A binder for this site had to cover aromatic and aliphatic side chains on a set of helices while also accommodating the polar and charged groups around them. Burying nonpolar surface pays only if the shapes match and the polar groups still find partners. The target was a tetratricopeptide repeat protein from Didymodactylos carnosus, possibly a single domain of it, and the binder was a helical minibinder of 66 residues.

Target sequence: MLRQFECYLKAISIRETLESCDKLAIANDYNCIGWYYGLHKEYDLGIEYCTKSTDIFEKFSLTDEQERSYSSVLNSLGVIYDGIGNFEKAFDYCQKSMKILEKLSSNDDSANTYNYEIFANIHLYNGEQKLAVEFYKKSLNLFKITRSHDSLSRERVEKKLVNINSEQTNLKI

Starting binder sequence: SSQFDDARPAIDLLMELLQEFADGGTAEEFRDGIDRNRDRFDSAPENAQNFVEHLKEYVVEADAAR

Computed backbone of the complex, before any changes:
Amino acid sequence: MLRQFECYLKAISIRETLESCDKLAIANDYNCIGWYYGLHKEYDLGIEYCTKSTDIFEKFSLTDEQERSYSSVLNSLGVIYDGIGNFEKAFDYCQKSMKILEKLSSNDDSANTYNYEIFANIHLYNGEQKLAVEFYKKSLNLFKITRSHDSLSRERVEKKLVNINSEQTNLKI
Amino acid sequence: SSQFDDARPAIDLLMELLQEFADGGTAEEFRDGIDRNRDRFDSAPENAQNFVEHLKEYVVEADAAR
Repeated sequence: MLRQFECYLKAISIRETLESCDKLAIANDYNCIGWYYGLHKEYDLGIEYCTKSTDIFEKFSLTDEQERSYSSVLNSLGVIYDGIGNFEKAFDYCQKSMKILEKLSSNDDSANTYNYEIFANIHLYNGEQKLAVEFYKKSLNLFKITRSHDSLSRERVEKKLVNINSEQTNLKI
Repeated sequence: SSQFDDARPAIDLLMELLQEFADGGTAEEFRDGIDRNRDRFDSAPENAQNFVEHLKEYVVEADAAR
């Protein structure tokens, strides 16, 4: 597993040294690398590579598609900080991602399904069940609108809503 | 559960396909392996799907270079 990933890392390192390299394409590679480290709970490396990506995006005037890529890296950081349990930073990065999508008149972008889920998780952690339910429902509505193929994330959010509603019913005693 | 937990089976399969390429497989064989497992990759979180597409492009470039 890690050996073949190292080959990918070497290829990116070589591309970065080329005078003709597309810096914004490298920024997308760094996002993938950072997210992969986050998946393996190597959170410090995940943040390092996602930050390499945001540093590149922040140096250029971006097209709309490149702004969407930048918003995706901000979401990746939000997911990583949520995994760490640093909910203040998780919230901040997801909010930045959403603001970019709002500027692009893309509030219905599928990336917001993940941003809304993270907001809901944070509210639930803070004991704010009503707000958590609101944001889980916003996430599910976006899965419907965007026709996202990510059925596993949709099912995950559905389960979280069912669990909250079941707990509310049981607590009426 | 998290986005990472949901993505792990798809990423494990992706890394297995990348290993077969590193062991001498072709870019076409890598793409065919992804296509045979399209339902698993398509149901995975969007970041995992983006990683799949990024590695498809990498493998094409790497195969041409060797």

Every structure and binding effect described here was computed, and none was measured. Each variant was made from the working design, meaning the best so far, and compared with it.

The first variant was F4I, in helix 1. The binder's Phe4 lay against the target's Trp35, Gly38, Leu39, Val79 and Ile80. This mutation within the binding region was predicted to disfavor binding, and it was dropped. No reliable arrangement of the complex emerged. A smaller, branched side chain probably could not fill the space as the flat ring had.

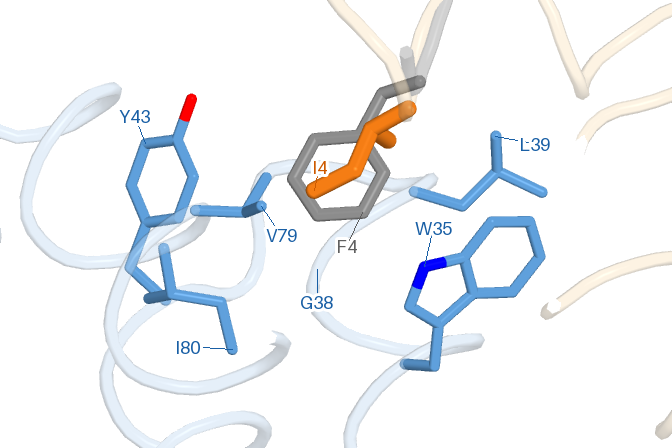
F4I beside target Trp35, Gly38, Leu39, Val79 and Ile80, with the old side chain in gray, the new one in orange and target residues in blue. The close-ups each come from a single predicted structure, whose polar contacts are dashed; the discussion ignores those that don't recur across predictions.

Q19Y replaced a helix 1 glutamine that only grazed the target's Gln4. Now, when it came to this mutation, predicted binding got far worse, and the binder could not be placed with confidence. So light an original contact explained little, though the rigid ring may have lacked room.

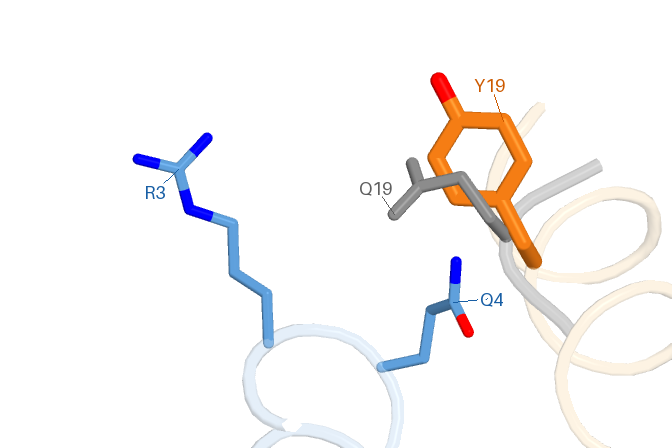
Q19Y near target Arg3 and Gln4.

Q3Y+M15V changed two positions in helix 1. The binder's Gln3 hydrogen-bonded to target Trp35 and touched Val79, while its Met15 rested on target Met1 and Tyr36. Here the pair sharply lowered predicted binding and left no trustworthy complex. Losing the amide or shortening the methionine could each have mattered, but their effects could not be separated.

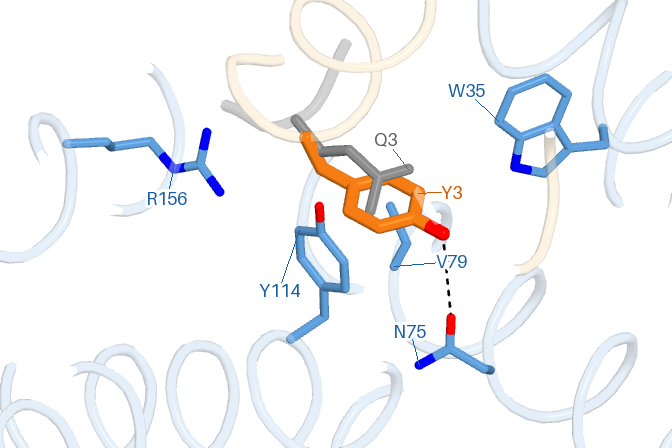
Q3Y among target Trp35, Asn75, Val79, Tyr114 and Arg156.

S43Q lengthened a helix 2 serine that brushed the target's His149 and Asp150. The mutation had a roughly neutral influence on predicted binding and was not kept. Gln43 made a backbone hydrogen bond with target Arg147, and binder Glu61 gained a salt bridge to target Arg15. Such exposed polar contacts compete with water, which may be why they added little.

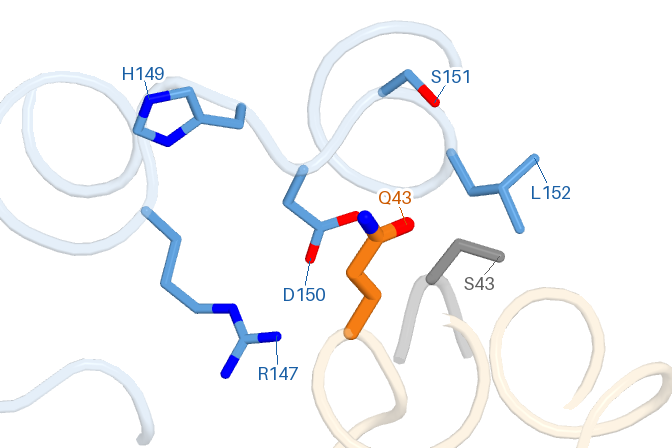
S43Q near target Arg147, His149 and Asp150.

A7V enlarged a helix 1 alanine that sat against the target's Trp35. With this mutation, predicted binding got much worse, and no dependable binding geometry remained. The likely reason was crowding: a methyl group let the helix lie close to the indole ring, whereas valine adds branches right beside the backbone.

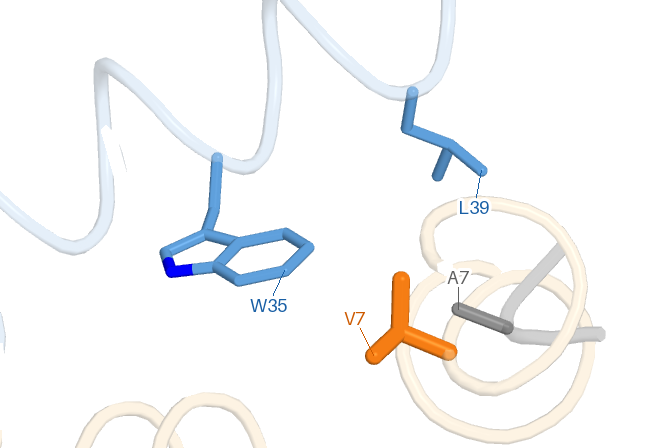
A7V beside target Trp35 and Leu39.

N50L, in helix 3, replaced an asparagine at the edge of contact with the target's Cys32. Here the mutation raised predicted binding, and the variant became the working design. Leu50 settled onto Cys32, plausibly a better match for that weakly polar side chain than an amide. Elsewhere, binder Ser2 gained contacts with target Glu117 and Arg156, and binder Asp6 with target Tyr114, while binder Met15 and Tyr58 lost some packing. The benefit may therefore have been partly indirect.

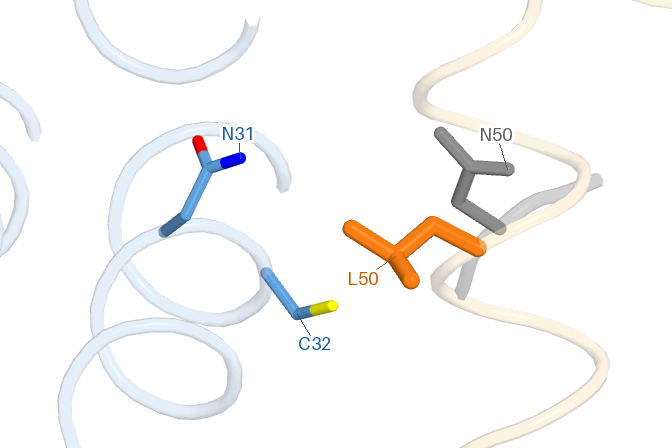
N50L next to target Asn31 and Cys32.

S43D altered the helix 2 serine, which in the new working design made a backbone hydrogen bond with the target's Arg147. This mutation was predicted to favor binding and was carried forward. Asp43 only skimmed target Arg147 and Asp150, so direct contacts did not explain the gain. A longer-range electrostatic effect was possible.

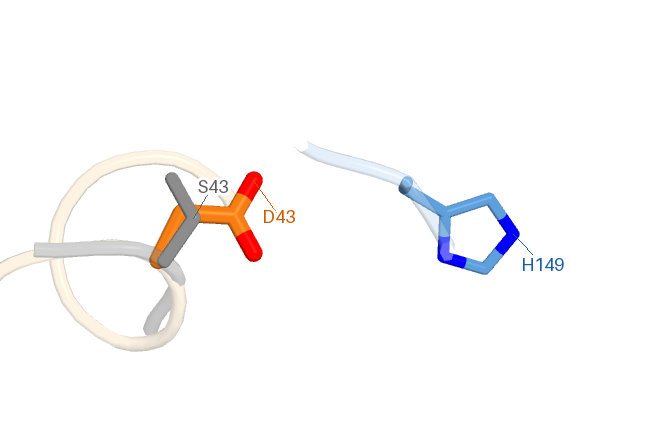
S43D near target His149.

F4W+L50Y enlarged both the binder's Phe4, seated among target Trp35, Gly38, Leu39, Val79 and Ile80, and its Leu50, on target Cys32. For this pair, predicted binding got far worse, with no credible placement of the binder. Either ring might have been too large, and neither was tested alone.

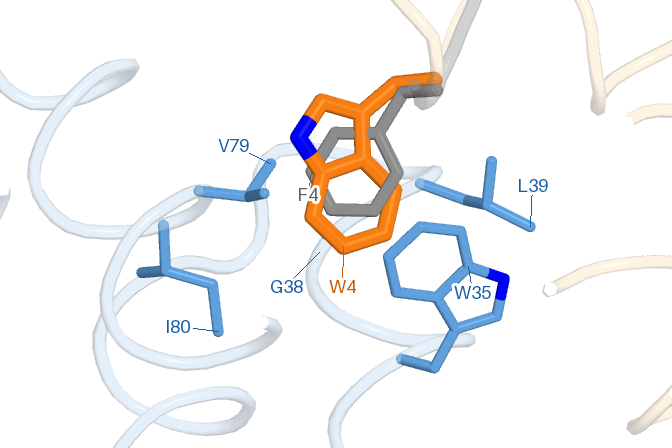
F4W among target Trp35, Gly38, Leu39, Val79 and Ile80.

D6G removed a helix 1 side chain that hydrogen-bonded to the target's Tyr114 and Ser153, leaned on Tyr114 and formed a salt bridge with Arg156. Here the mutation greatly lowered predicted binding. Gly6 made only glancing contact with target Asp150, Leu152 and Ser153, and binder Ser2 lost its hold on target Glu117 and Arg156. The carboxylate had apparently anchored this polar network, and glycine may also have loosened the helix.

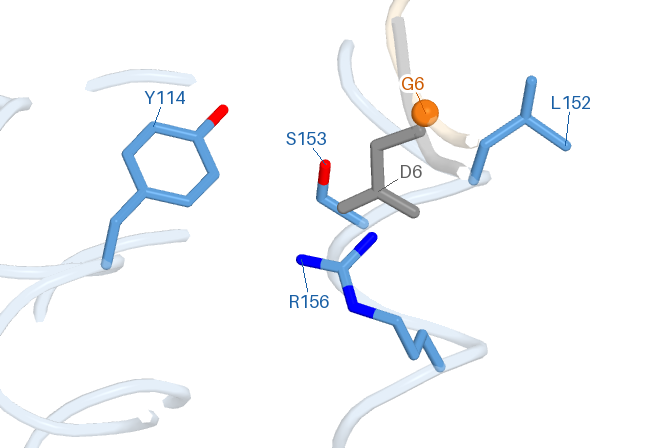
D6G facing target Tyr114, Leu152, Ser153 and Arg156.

Y58L replaced a helix 3 tyrosine lying on the target's Tyr8 and Ala11. Its influence on predicted binding was about neutral, and the tyrosine stayed. Leu58 packed against target Tyr8 and Ile12. Binder Asp43 gained contacts along target Arg147 to His149, while binder Asn47 lost its hydrogen bond to target Ser72. Position 58 seemed to need nonpolar contact more than an aromatic ring as such.

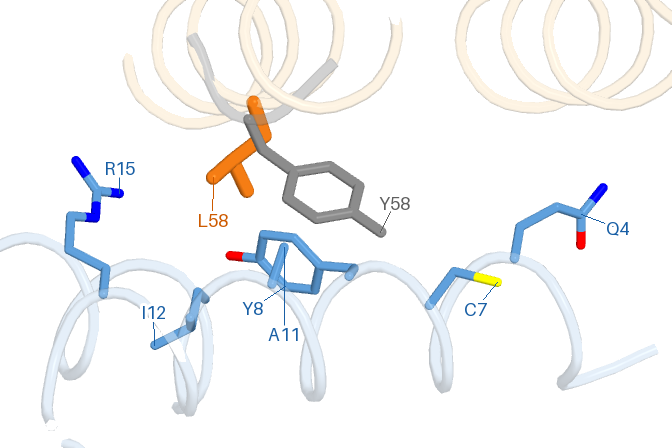
Y58L beside target Tyr8, Ala11 and Ile12.

Q19G+E46P combined changes in helices 1 and 3. The binder's Gln19 was by then just reaching target Leu2, and its Glu46 lay close to the like charge of target Asp109. Now, when it came to this pair, predicted binding got better, and both mutations entered the working design. Pro46 nestled against target Ser110, Ala111 and Tyr114, Gly19 grazed target Gln4, and binder His54 lost a hydrogen bond to target Asp29. Trading charge repulsion for packing was a plausible cause, and proline is well tolerated at the start of a helix, but neither mutation was isolated.

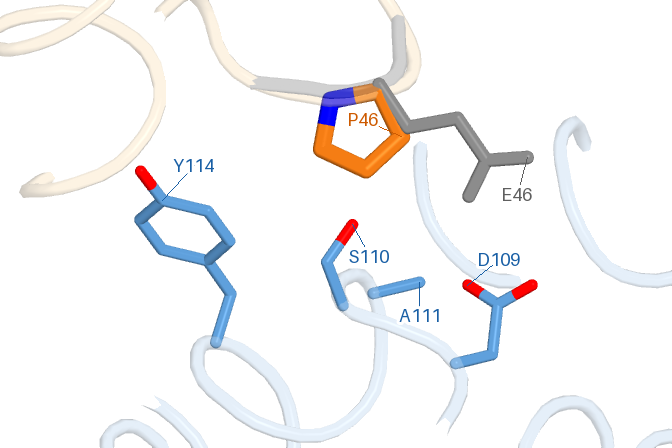
E46P near target Asp109, Ser110, Ala111 and Tyr114.

M15L changed a helix 1 methionine that now touched the target's Leu2 and Tyr36 and made a backbone hydrogen bond with its Gln4. Here the mutation steeply lowered predicted binding. Leu15 kept only Tyr36. Despite new contacts between binder His54 and target Asp29, binder Ser2 and Gln3 lost hydrogen bonds and binder Ile11 slipped off Tyr36. Methionine's unbranched reach was probably what let helix 1 seat properly.

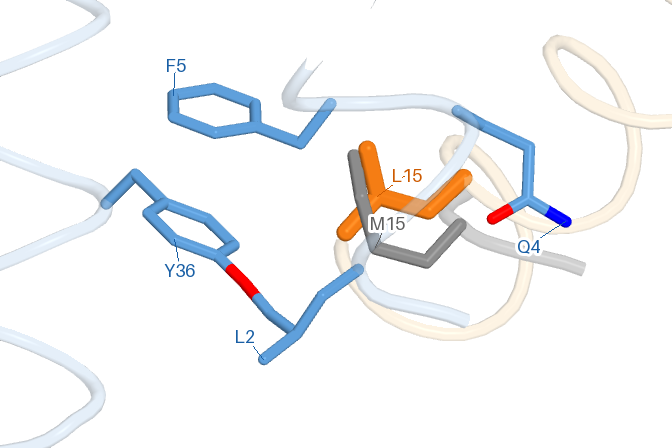
M15L among target Leu2, Gln4, Phe5 and Tyr36.

R8H replaced a helix 1 arginine that by this stage scarcely met the target's Leu39. The mutation was predicted to disfavor binding and was set aside. His8 did pack on Leu39, but binder Ala22 lost contact with target Gln4. These small shifts gave no clear explanation, although histidine generally supports a helix less well than arginine.

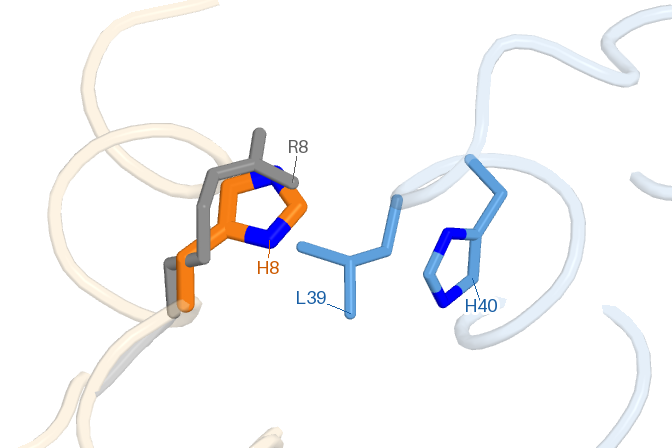
R8H near target Leu39 and His40.

A48W put an indole in place of a helix 3 methyl group that rested on the target's Trp35. With this mutation, predicted binding got much worse. Trp48 reached target Cys32 as well as Trp35, but the binder shifted on the target. Its Ser2 traded its contacts with target Glu117 and Arg156 for a backbone hydrogen bond with Arg156. The ring probably acted as a wedge in an already close fit.

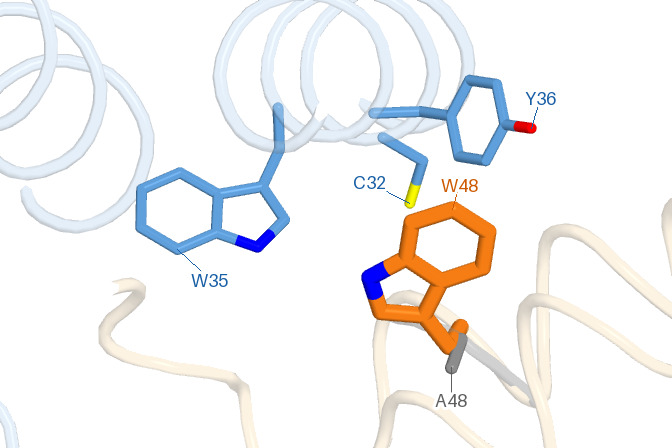
A48W beside target Cys32, Trp35 and Tyr36, with the old binder laid onto the new pose.

G19L+N47Y replaced the binder's Gly19, which brushed target Gln4, and its helix 3 Asn47, which lay on target Trp35 and hydrogen-bonded to Ser72, Asn75 and Ser76. Here the pair strongly lowered predicted binding, and the complex could not be modelled reliably. Tyrosine was unlikely to reproduce the compact amide's bonds, but added bulk at position 19 could also have been responsible.

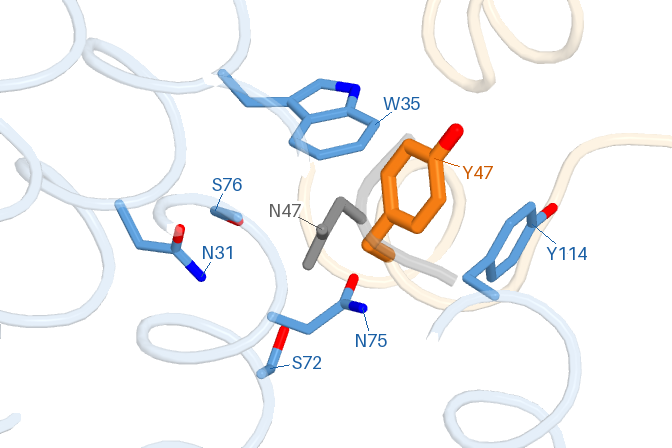
N47Y among target Trp35, Ser72, Asn75 and Ser76.

S2A removed the hydroxyl from a helix 1 serine that hydrogen-bonded to the target's Glu117 and Arg156 and packed against the latter. The mutation had an essentially neutral influence on predicted binding and was not adopted. Ala2 kept the packing without the hydrogen bonds. Those bonds thus seemed worth little in themselves, and their loss in earlier variants was perhaps a symptom of poor seating.

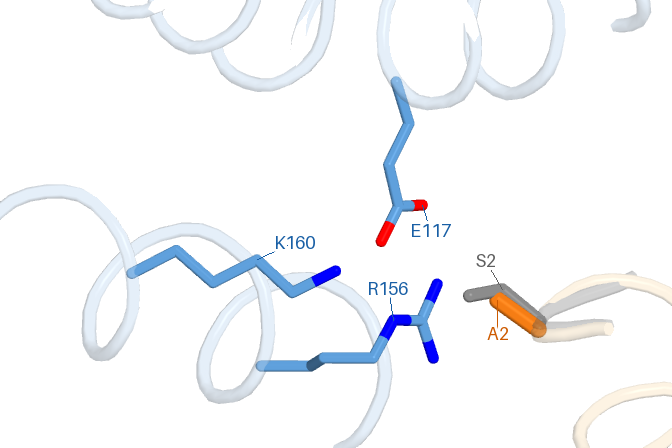
S2A near target Glu117, Arg156 and Lys160.

P45S+N47D changed the binder's loop residue Pro45, which rested on target Tyr114, and its Asn47, which touched target Trp35 and bonded to Ser72, Asn75 and Ser76. For this pair, predicted binding got far worse, and no convincing complex was obtained. Aspartate cannot donate hydrogen bonds as asparagine does and is costly to bury, while serine lacks proline's ring and rigidity. Either could have accounted for the loss.

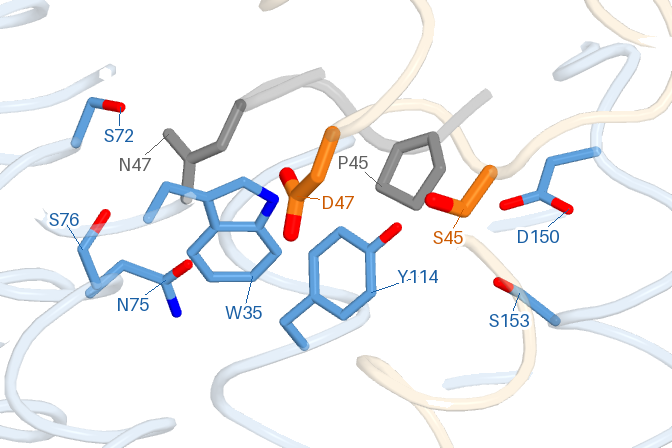
P45S+N47D near target Trp35, Ser72, Asn75, Ser76 and Tyr114.

The best design overall was therefore Q19G+S43D+E46P+N50L. It was predicted to bind far better than the starting binder, and its interface was modelled with confidence.

Final binder sequence: SSQFDDARPAIDLLMELLGEFADGGTAEEFRDGIDRNRDRFDDAPPNAQLFVEHLKEYVVEADAAR

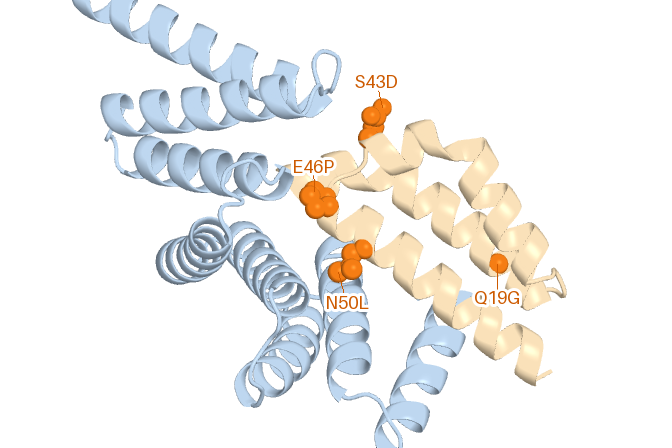
The whole final complex, with the target in pale blue, the binder in pale orange and the side chains that differ from the start as orange spheres.

Taken together, the predictions favored a close fit around the target's Trp35, with phenylalanine at binder position 4 and small alanines at 7 and 48. They preferred methionine at 15, reaching target Leu2 and Tyr36, leucine at 50 against target Cys32, and either tyrosine or leucine at 58 over target Tyr8. Binder Ile11 and Phe51 also covered this nonpolar face, but were never varied.

Among polar groups, the predictions favored aspartate at binder position 6, facing target Tyr114, Ser153 and Arg156, and, for less clear reasons, aspartate at 43 and arginine at 8. The hydroxyl at position 2 appeared dispensable. Binder Gln3, Pro45 and Asn47 looked worth preserving, and Gly19 with Pro46 worth adopting, although that evidence came only from paired mutations. The changes to avoid were added bulk against Trp35, a large ring at position 19, a branched substitute for Phe4 or Met15, loss of the Asp6 carboxylate and, more tentatively, a negative charge beside the target's Asp109.